The binder covers a patch of a bacterial Nudix hydrolase domain-containing protein where exposed loops, carrying aromatic and charged side chains, lie beside strands and an acidic stretch of helix.

Target sequence: MGSYLPDDELREFIATLPTRRLASAAVIRDENGRVLAVEPNYKDGWTLPGGTVEAGEDPRTGCFREVVEEVGLHLPEGRLIAVTHGVSMGMWGDSVSFLYDGGRVPSDTPITVQEEELLSYRWVAPEDLETVMSPGMAAHLRAAIEALESGTVVERVMDGGSRS

Starting binder, a 74-residue minibinder: RRERKREAIEEARELRKILKEYFDEDDFRELQDGPFDPDFDEKFASKVKGGADPEELLALFRRYRALLAQIGIN

The two are predicted to dock like this:
């Protein structure tokens, strides 16, 4: 009665369980409330410092690891302020993404972007986020900033409208 | 690990260059950032410029979006 399944059968069973890929990013603000945005060299538009959460790593650790890698900032690891569930995405699979408070950083802080991934960075006022990001992402970031200031967490679902 | 991410970024960069020639800027960003809803393929096809074959471009665009997901964007 020790083991109910041999290890290879247990691995096969575990592989059948639903999974979600995880991503995380940081909301880092300057003294005027502008948000730090980065310009990837591999997609159109701007995003927050962040990326995929690696195996064996929690999303908060992954978030601030990516912040160090991408913009060279060693920040206090702040609290969760937003969660987005991606569901019904067909062959793309489900996902969960997290936003964390990266605190405040003076706008004159030296920042060196990781040039293999990023072209530049910019401090963007919340009211101007649509100039660099999608309207949906801009609205989500504004809601996340409100949640940050009110001590709450925004949770949303992005439904791909599943089909075959 | 870091090398796999670098390779994904390089391929995504190349696919981006190819794909952008076939869409207006706003349409490209909408397809890049939007959800994979049931009519994504129809929306994709309706936005392709010129006489390009939407099915061939769709395969490349799906690959592009998969690389973005691997890198942790979207």
């Amino acid at each position: 009665m020790g083991s109910y399944l041999p290890d290879d059968e247990l691995r096969e069973f575990i592989a059948t369980l639903p999974t979600r890929r995880l991503a995380s990013a940081a909301v880092i603000r300057d003294e005027n409330g502008r948000v730090l945005a980065v310009e990837p060299n591999y997609k159109d538009g701007w995003t927050l410092p962040g990326g995929t959460v690696e195996a064996g790593e929690d999303p908060r650790t992954g978030c601030f690891r990516e912040v160090v890698e991408e913009v060279g900032l060693h920040l206090p690891e702040g609290r969760l302020i937003a969660v987005t569930h991606g569901v019904s995405m067909g062959m793309w699979g489900d996902s969960v993404s997290f936003l964390y408070d990266g605190g405040r950083v003076p706008s004159d802080t030296p920042i060196t972007v990781q040039e293999e991934e990023l072209l530049s960075y910019r401090w963007v006022a919340p009211e101007d986020l649509e100039t660099v990001m999608s309207p949906g992402m801009a609205a989500h970031l504004r809601a996340a900033i409100e949640a940050l200031e009110s001590g709450t967490v925004v949770e949303r679902v992005m439904d791909g409208g599943s089909r075959s | 690990r870091r090398e796999r991410k670098r390779e994904a970024i390089e391929e995504a960069r190349e696919l981006r260059k190819i794909l952008k020639e076939y869409f207006d800027e706003d349409d490209f960003r909408e397809l890049q950032d939007g959800p994979f809803d049931p009519d994504f393929d129809e929306k994709f096809a309706s936005k392709v410029k010129g006489g390009a074959d939407p099915e061939e471009l769709l395969a490349l665009f799906r690959r592009y979006r998969a690389l973005l997901a691997q890198i942790g964007i979207n």

All structures and binding outcomes here come from computation, and none has been measured. Each design edits the template, meaning the best binder so far. Edited positions always belong to the binder.

## Design 1

Binder loop residue P35 has no steady target contact, and P38 only grazes target G161. What does P35D + P38D do?

Predicted binding stays about the same, and so does the template. The aspartates merely brush target M158 and R163, probably too lightly to matter.

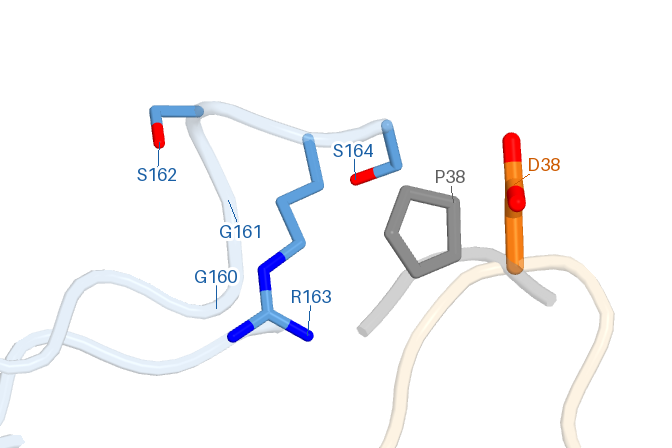
P38D near target G161 and R163, with the old side chain gray, the new one orange and target residues blue. In every panel, a dashed line is a polar contact in that particular model; the discussion ignores those that don't recur across predictions.

## Design 2

Loop residue D37 skims target G160, while A66 in binder helix 4 rests on target W92. How does D37T + A66F fare?

The calculation has no clear preference, so the template stands. Both new residues keep the same partners, and the larger ring seems to add little against W92.

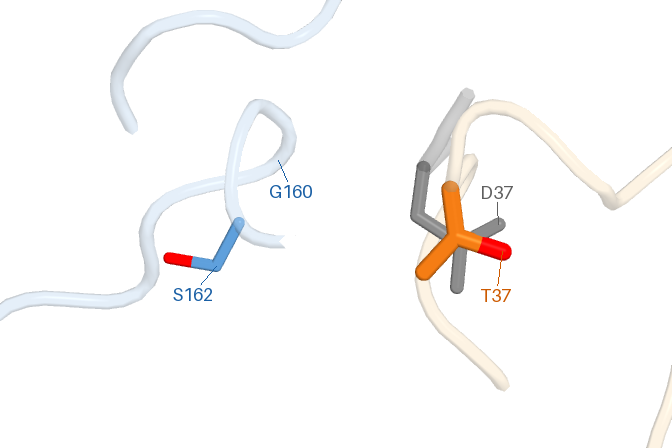
D37T beside target G160 and S162.

## Design 3

R13 in helix 1 hydrogen-bonds to target N41 and the E116 backbone and lies against Y42. L68 in helix 4 touches target Y42 and K43. What follows from R13L + L68I?

The design is predicted to bind worse and is dropped. L13 packs on N41 and Y42 without hydrogen bonds, while I68 keeps its partners. Binder I73 shifts from Y42 and K43 to target residues 23–25, suggesting a disturbed fit that either edit could cause.

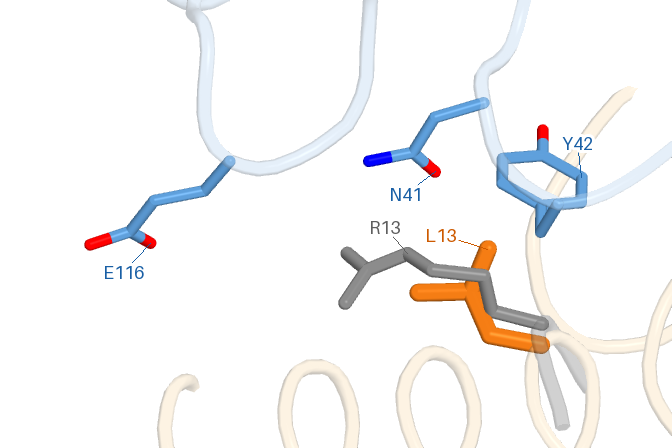
R13L with target N41, Y42 and E116.

## Design 4

In helix 4, Y64 hydrogen-bonds to the backbone of target Y42, and A69 hardly reaches target R21 and T52. What about Y64F + A69M?

The calculation favors this design, which becomes the template. F64 gives up the hydrogen bond and packs on target K43. M69 lies against R21 and W92, while binder A66 leaves W92. Methionine's long, flexible chain plausibly fills space that alanine leaves empty, though either edit may contribute.

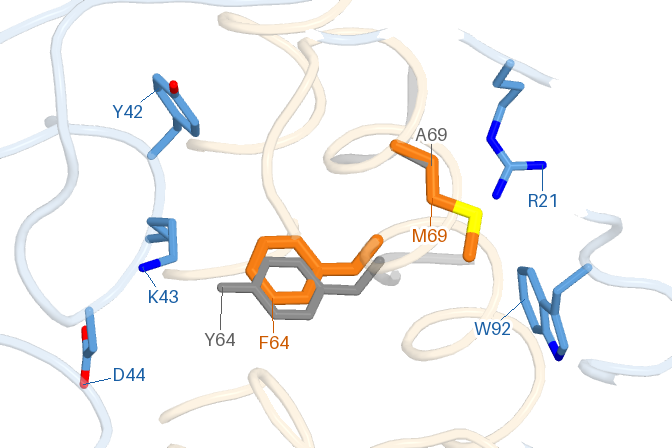
Y64F + A69M among target R21, Y42, K43 and W92.

## Design 5

I9 in helix 1 sits against target Y42 and E117, and L68 against Y42 and K43. How does I9T + L68P compare?

It is predicted to bind far worse and is discarded. T9 keeps its partners, P68 retains only Y42, and binder residues 70–72 lose their backbone hydrogen bonds to target T52. Proline probably distorts helix 4, although threonine also offers Y42 less nonpolar surface.

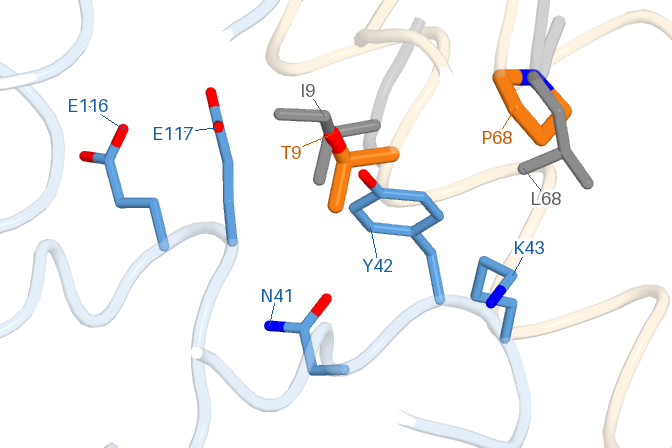
I9T + L68P near target Y42, K43 and E117.

## Design 6

In this template R13 packs on target N41 and Y42, and loop residue F36 on target W92. What comes of R13F + F36M?

Predicted binding is better, making this the new template. F13 and M36 keep those partners, and binder N74 gains hydrogen bonds to target R21 and S97. Either new side chain may fit more snugly, but the contacts do not say which.

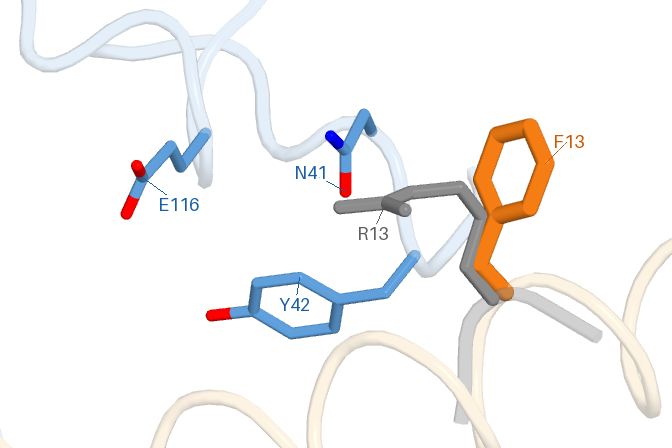
R13F against target N41 and Y42.

## Design 7

R16 in helix 1 hydrogen-bonds to the target N41 backbone, packs on Y42 and K43, and forms a salt bridge with D44. The backbone of Q70, in helix 4, bonds to target T52. Does R16K + Q70R change the prediction?

Hardly, and the template stays. K16 reproduces arginine's contacts. R70 keeps the backbone bond and adds a salt bridge to target E54, with no evident benefit.

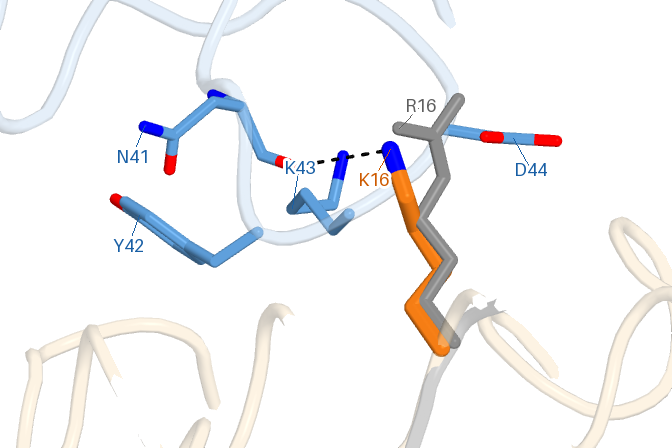
R16K with target N41, Y42, K43 and D44.

## Design 8

R1, at the binder's tip, has no lasting contact, while R16 lies along target residues 41–44. What does R1S + R16K bring?

The calculation rates it level with the template, which is retained. S1 just brushes target E54, and K16 again preserves the contacts, suggesting that either long, positive side chain serves.

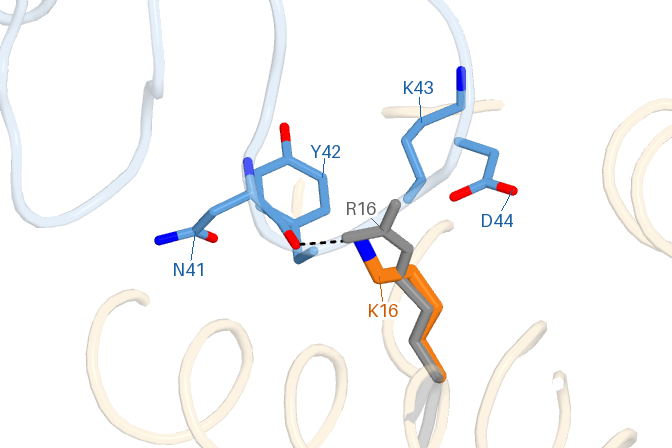
R16K beside target residues N41 to D44.

## Design 9

A45 in helix 3 makes no steady target contact, whereas R16 pairs with target D44. How does R16K + A45R fare?

Predicted binding is essentially unchanged, so neither edit is kept. K16 holds the salt bridge, and R45 finds no partner for its charge.

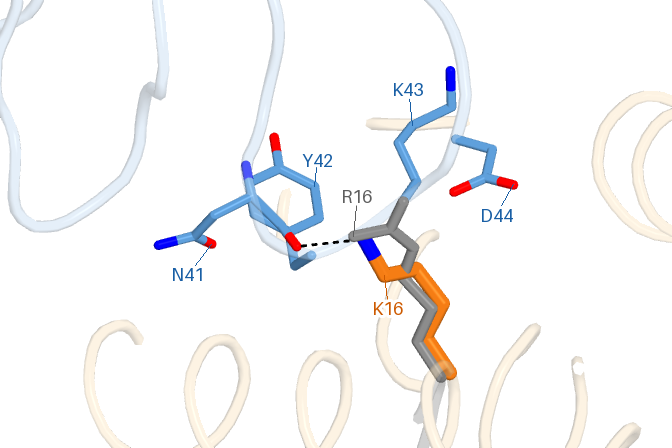
R16K near target Y42, K43 and D44.

## Design 10

K20 in helix 1 packs and forms a salt bridge with target D44, and P38 now rests on target G161. What happens with K20G + P38H?

The calculation disfavors the pair, and it is set aside. G20 loses D44, and H38 only grazes target S162. Since position 38 tolerated aspartate earlier, the likelier cost is glycine, which removes a charge and tends to loosen helices.

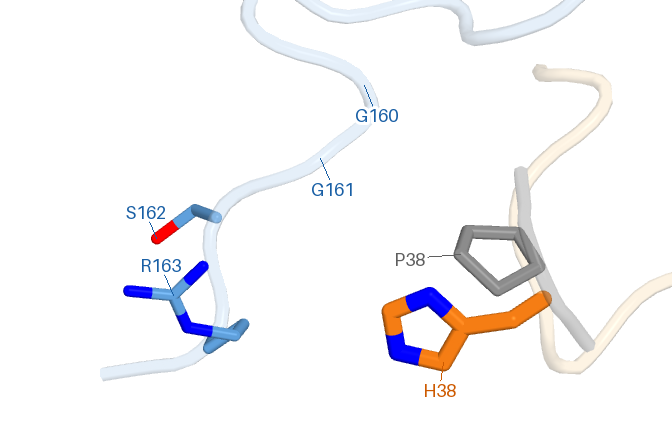
P38H near target G161 and S162.

## Design 11

K5 in helix 1 forms salt bridges with target E66, E70 and E117, while I9 touches Y42 and E117. What is the effect of K5R + I9F?

This design is predicted to bind far worse and is not kept. R5 misses E70, F9 keeps its partners, and binder N74 loses its hydrogen bonds. Arginine may fit the acidic cluster poorly, or phenylalanine may crowd Y42.

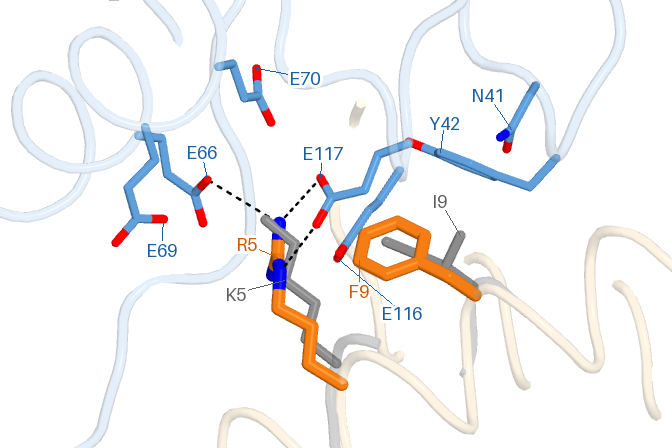
K5R + I9F with target Y42, E66, E70 and E117.

## Design 12

K5 engages the target's glutamate cluster, and F13 lies on target N41 and Y42. Where does K5M + F13M land?

The calculation strongly disfavors it, leaving the template in place. M13 keeps the packing, but M5 has no stable contact. Methionine resembles lysine in length without the charge, so the lost salt bridges are the likely cause.

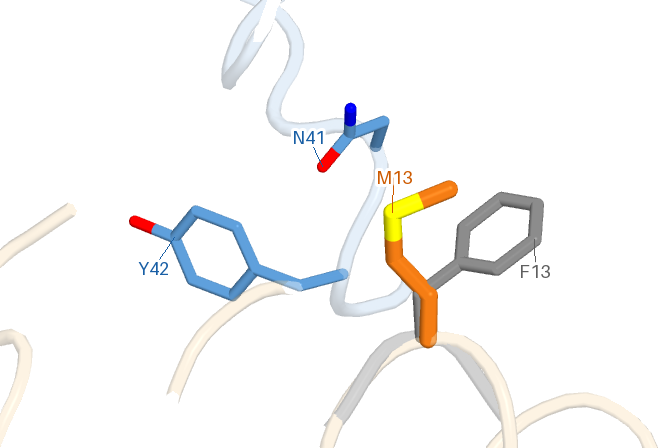
F13M against target N41 and Y42.

## Design 13

M69 packs on target R21 and W92, and the Q70 backbone bonds to target T52. What does M69F + Q70L do?

Predicted binding is far worse, and the edits are dropped. F69 touches the same partners, but L70 loses the bond and binder R62 leaves W92. A rigid ring may displace helix 4, though leucine could share responsibility.

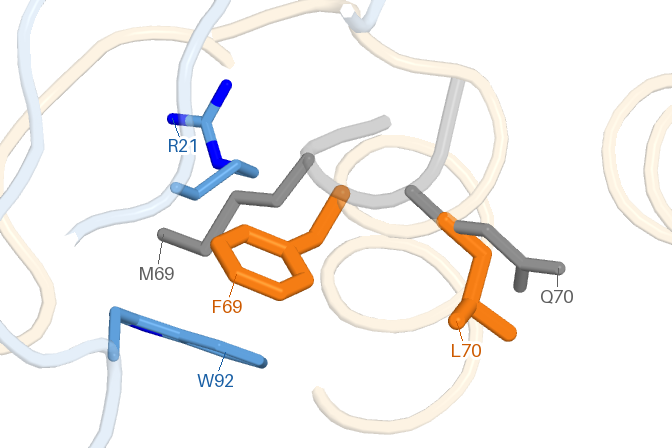
M69F + Q70L near target R21 and W92.

## Design 14

K5 pairs with target E66, E70 and E117, while R29 in helix 2 rests against target D44. How does K5L + R29D compare?

It is strongly disfavored by the calculation and discarded. The model cannot place this binder reliably, so its contacts are unknown. Plausibly, leucine forfeits the salt bridges while aspartate repels D44.

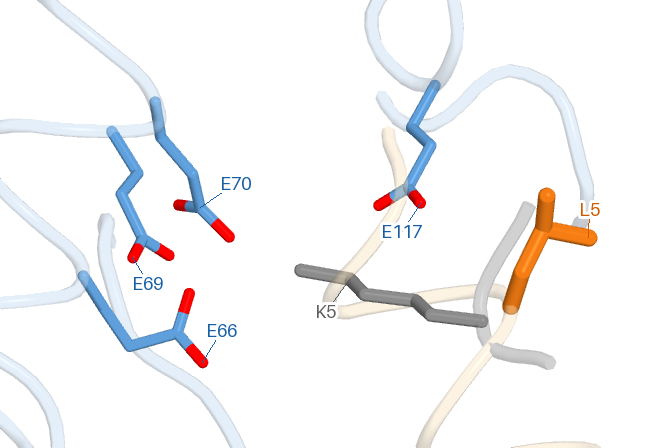
K5L with target E66, E69, E70 and E117.

## Design 15

R1 lacks a steady partner, and F13 packs on target N41 and Y42. What follows from R1S + F13R?

The design is predicted to bind about as well, and the template holds. S1 stays free, while R13 keeps the packing and hydrogen-bonds to the target E116 backbone. This hints that design 6 owes more to M36 than to F13.

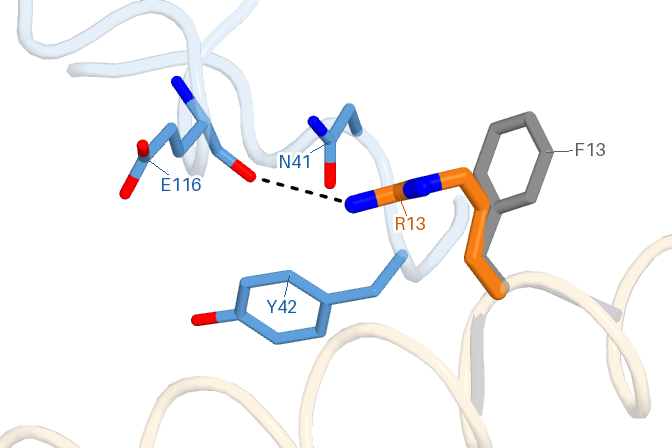
F13R with target N41, Y42 and E116.

## Design 16

R62 in helix 4 lies against target W92, while R1 remains unpaired. What about R1S + R62K?

The calculation finds little difference, so the template is unchanged. S1 skims target E54, and K62 still packs on W92. Either long, positive side chain seems able to cover the ring.

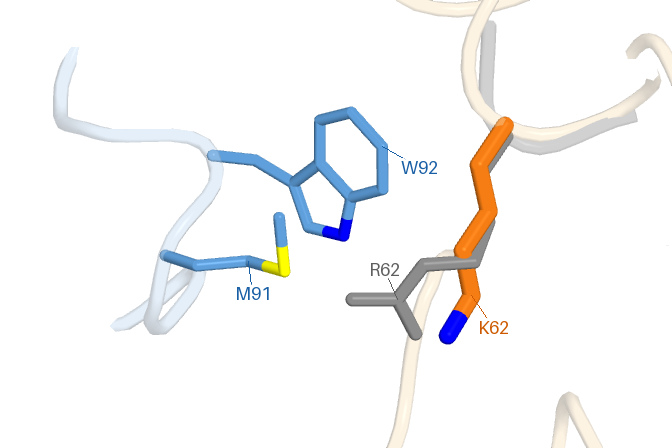
R62K beside target M91 and W92.

## Design 17

M69 contacts target R21 and W92, next to the backbone bond from Q70 to target T52. How does M69Q + Q70M fare?

It is predicted to bind far worse and is set aside. M70 keeps the bond, but Q69 leaves W92 and only brushes R21 and T52. Together with design 13, this suggests that position 69 needs both flexibility and nonpolar character, although position 70 changes in both designs.

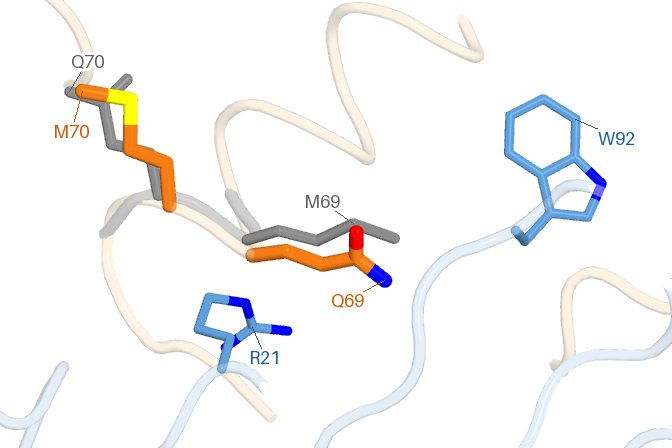
M69Q + Q70M near target R21 and W92.

## Design 18

D39 in helix 3 has no steady contact, and loop residue G72 bonds through its backbone to target T52. What comes of D39T + G72A?

Predicted binding is worse, so the template stays. T39 remains free and A72 keeps the bond, but binder I73 loses target K43, and N74 loses R21 and S97. The added methyl may prevent a tail conformation that glycine allows.

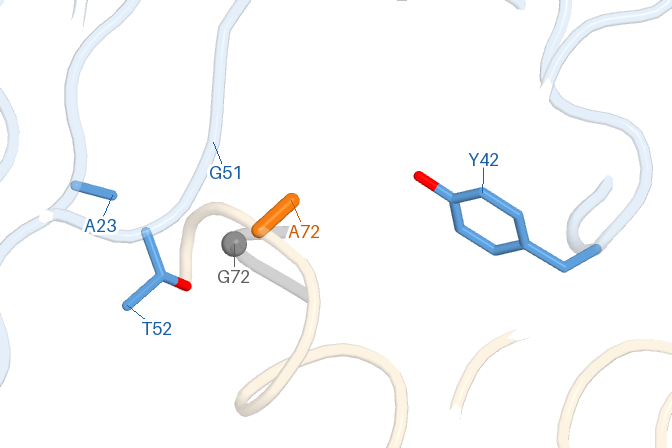
G72A near target A23, G51 and T52.

## Design 19

K5 sits among the target's glutamates, and D33 in helix 2 lightly touches target K43 and S134. What does K5L + D33E do?

The calculation strongly disfavors it, and it is dropped. E33 gains a salt bridge to K43, but L5 makes no steady contact. The new pair apparently cannot replace those that lysine provides.

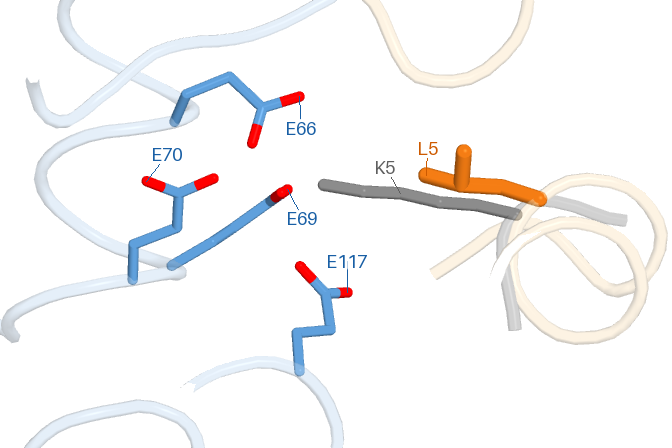
K5L with target E66, E70 and E117.

## What the target wants

The best design overall is design 6, which carries R13F + F36M + Y64F + A69M and is predicted to bind better than the starting binder.

Final sequence: RRERKREAIEEAFELRKILKEYFDEDDFRELQDGPMDPDFDEKFASKVKGGADPEELLALFRRFRALLMQIGIN

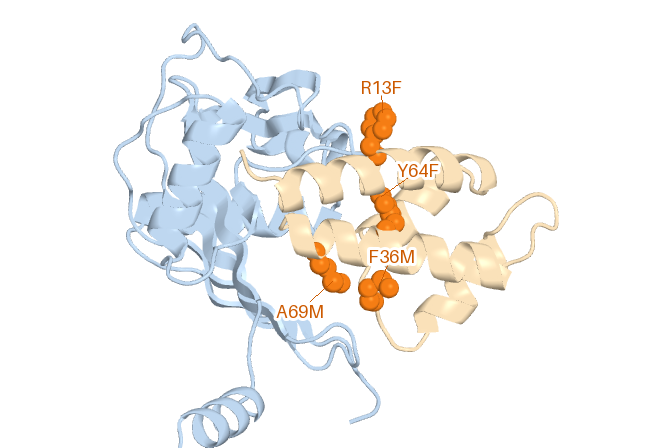
The final complex, with the target pale blue, the binder pale orange and side chains that differ from the start as orange spheres.

The predictions favor lysine at binder position 5, facing target E66, E70 and E117. Every design replacing it fares far worse, though each has a second edit. Target D44 appears to suit positive partners: arginine or lysine at 16, and lysine at 20.

Around target Y42 and K43, the favored design packs I9, F64, L68, I71 and I73, with phenylalanine or arginine acceptable at 13. Target W92 is covered by methionines at 36 and 69, plus arginine or lysine at 62. The binder's tail holds target T52 through its backbone, and R21 and S97 through N74.

The calculation disfavors designs with proline at 68, glycine at 20, phenylalanine or glutamine at 69, or alanine at 72, while extra charges at the edge of the interface bring no predicted gain.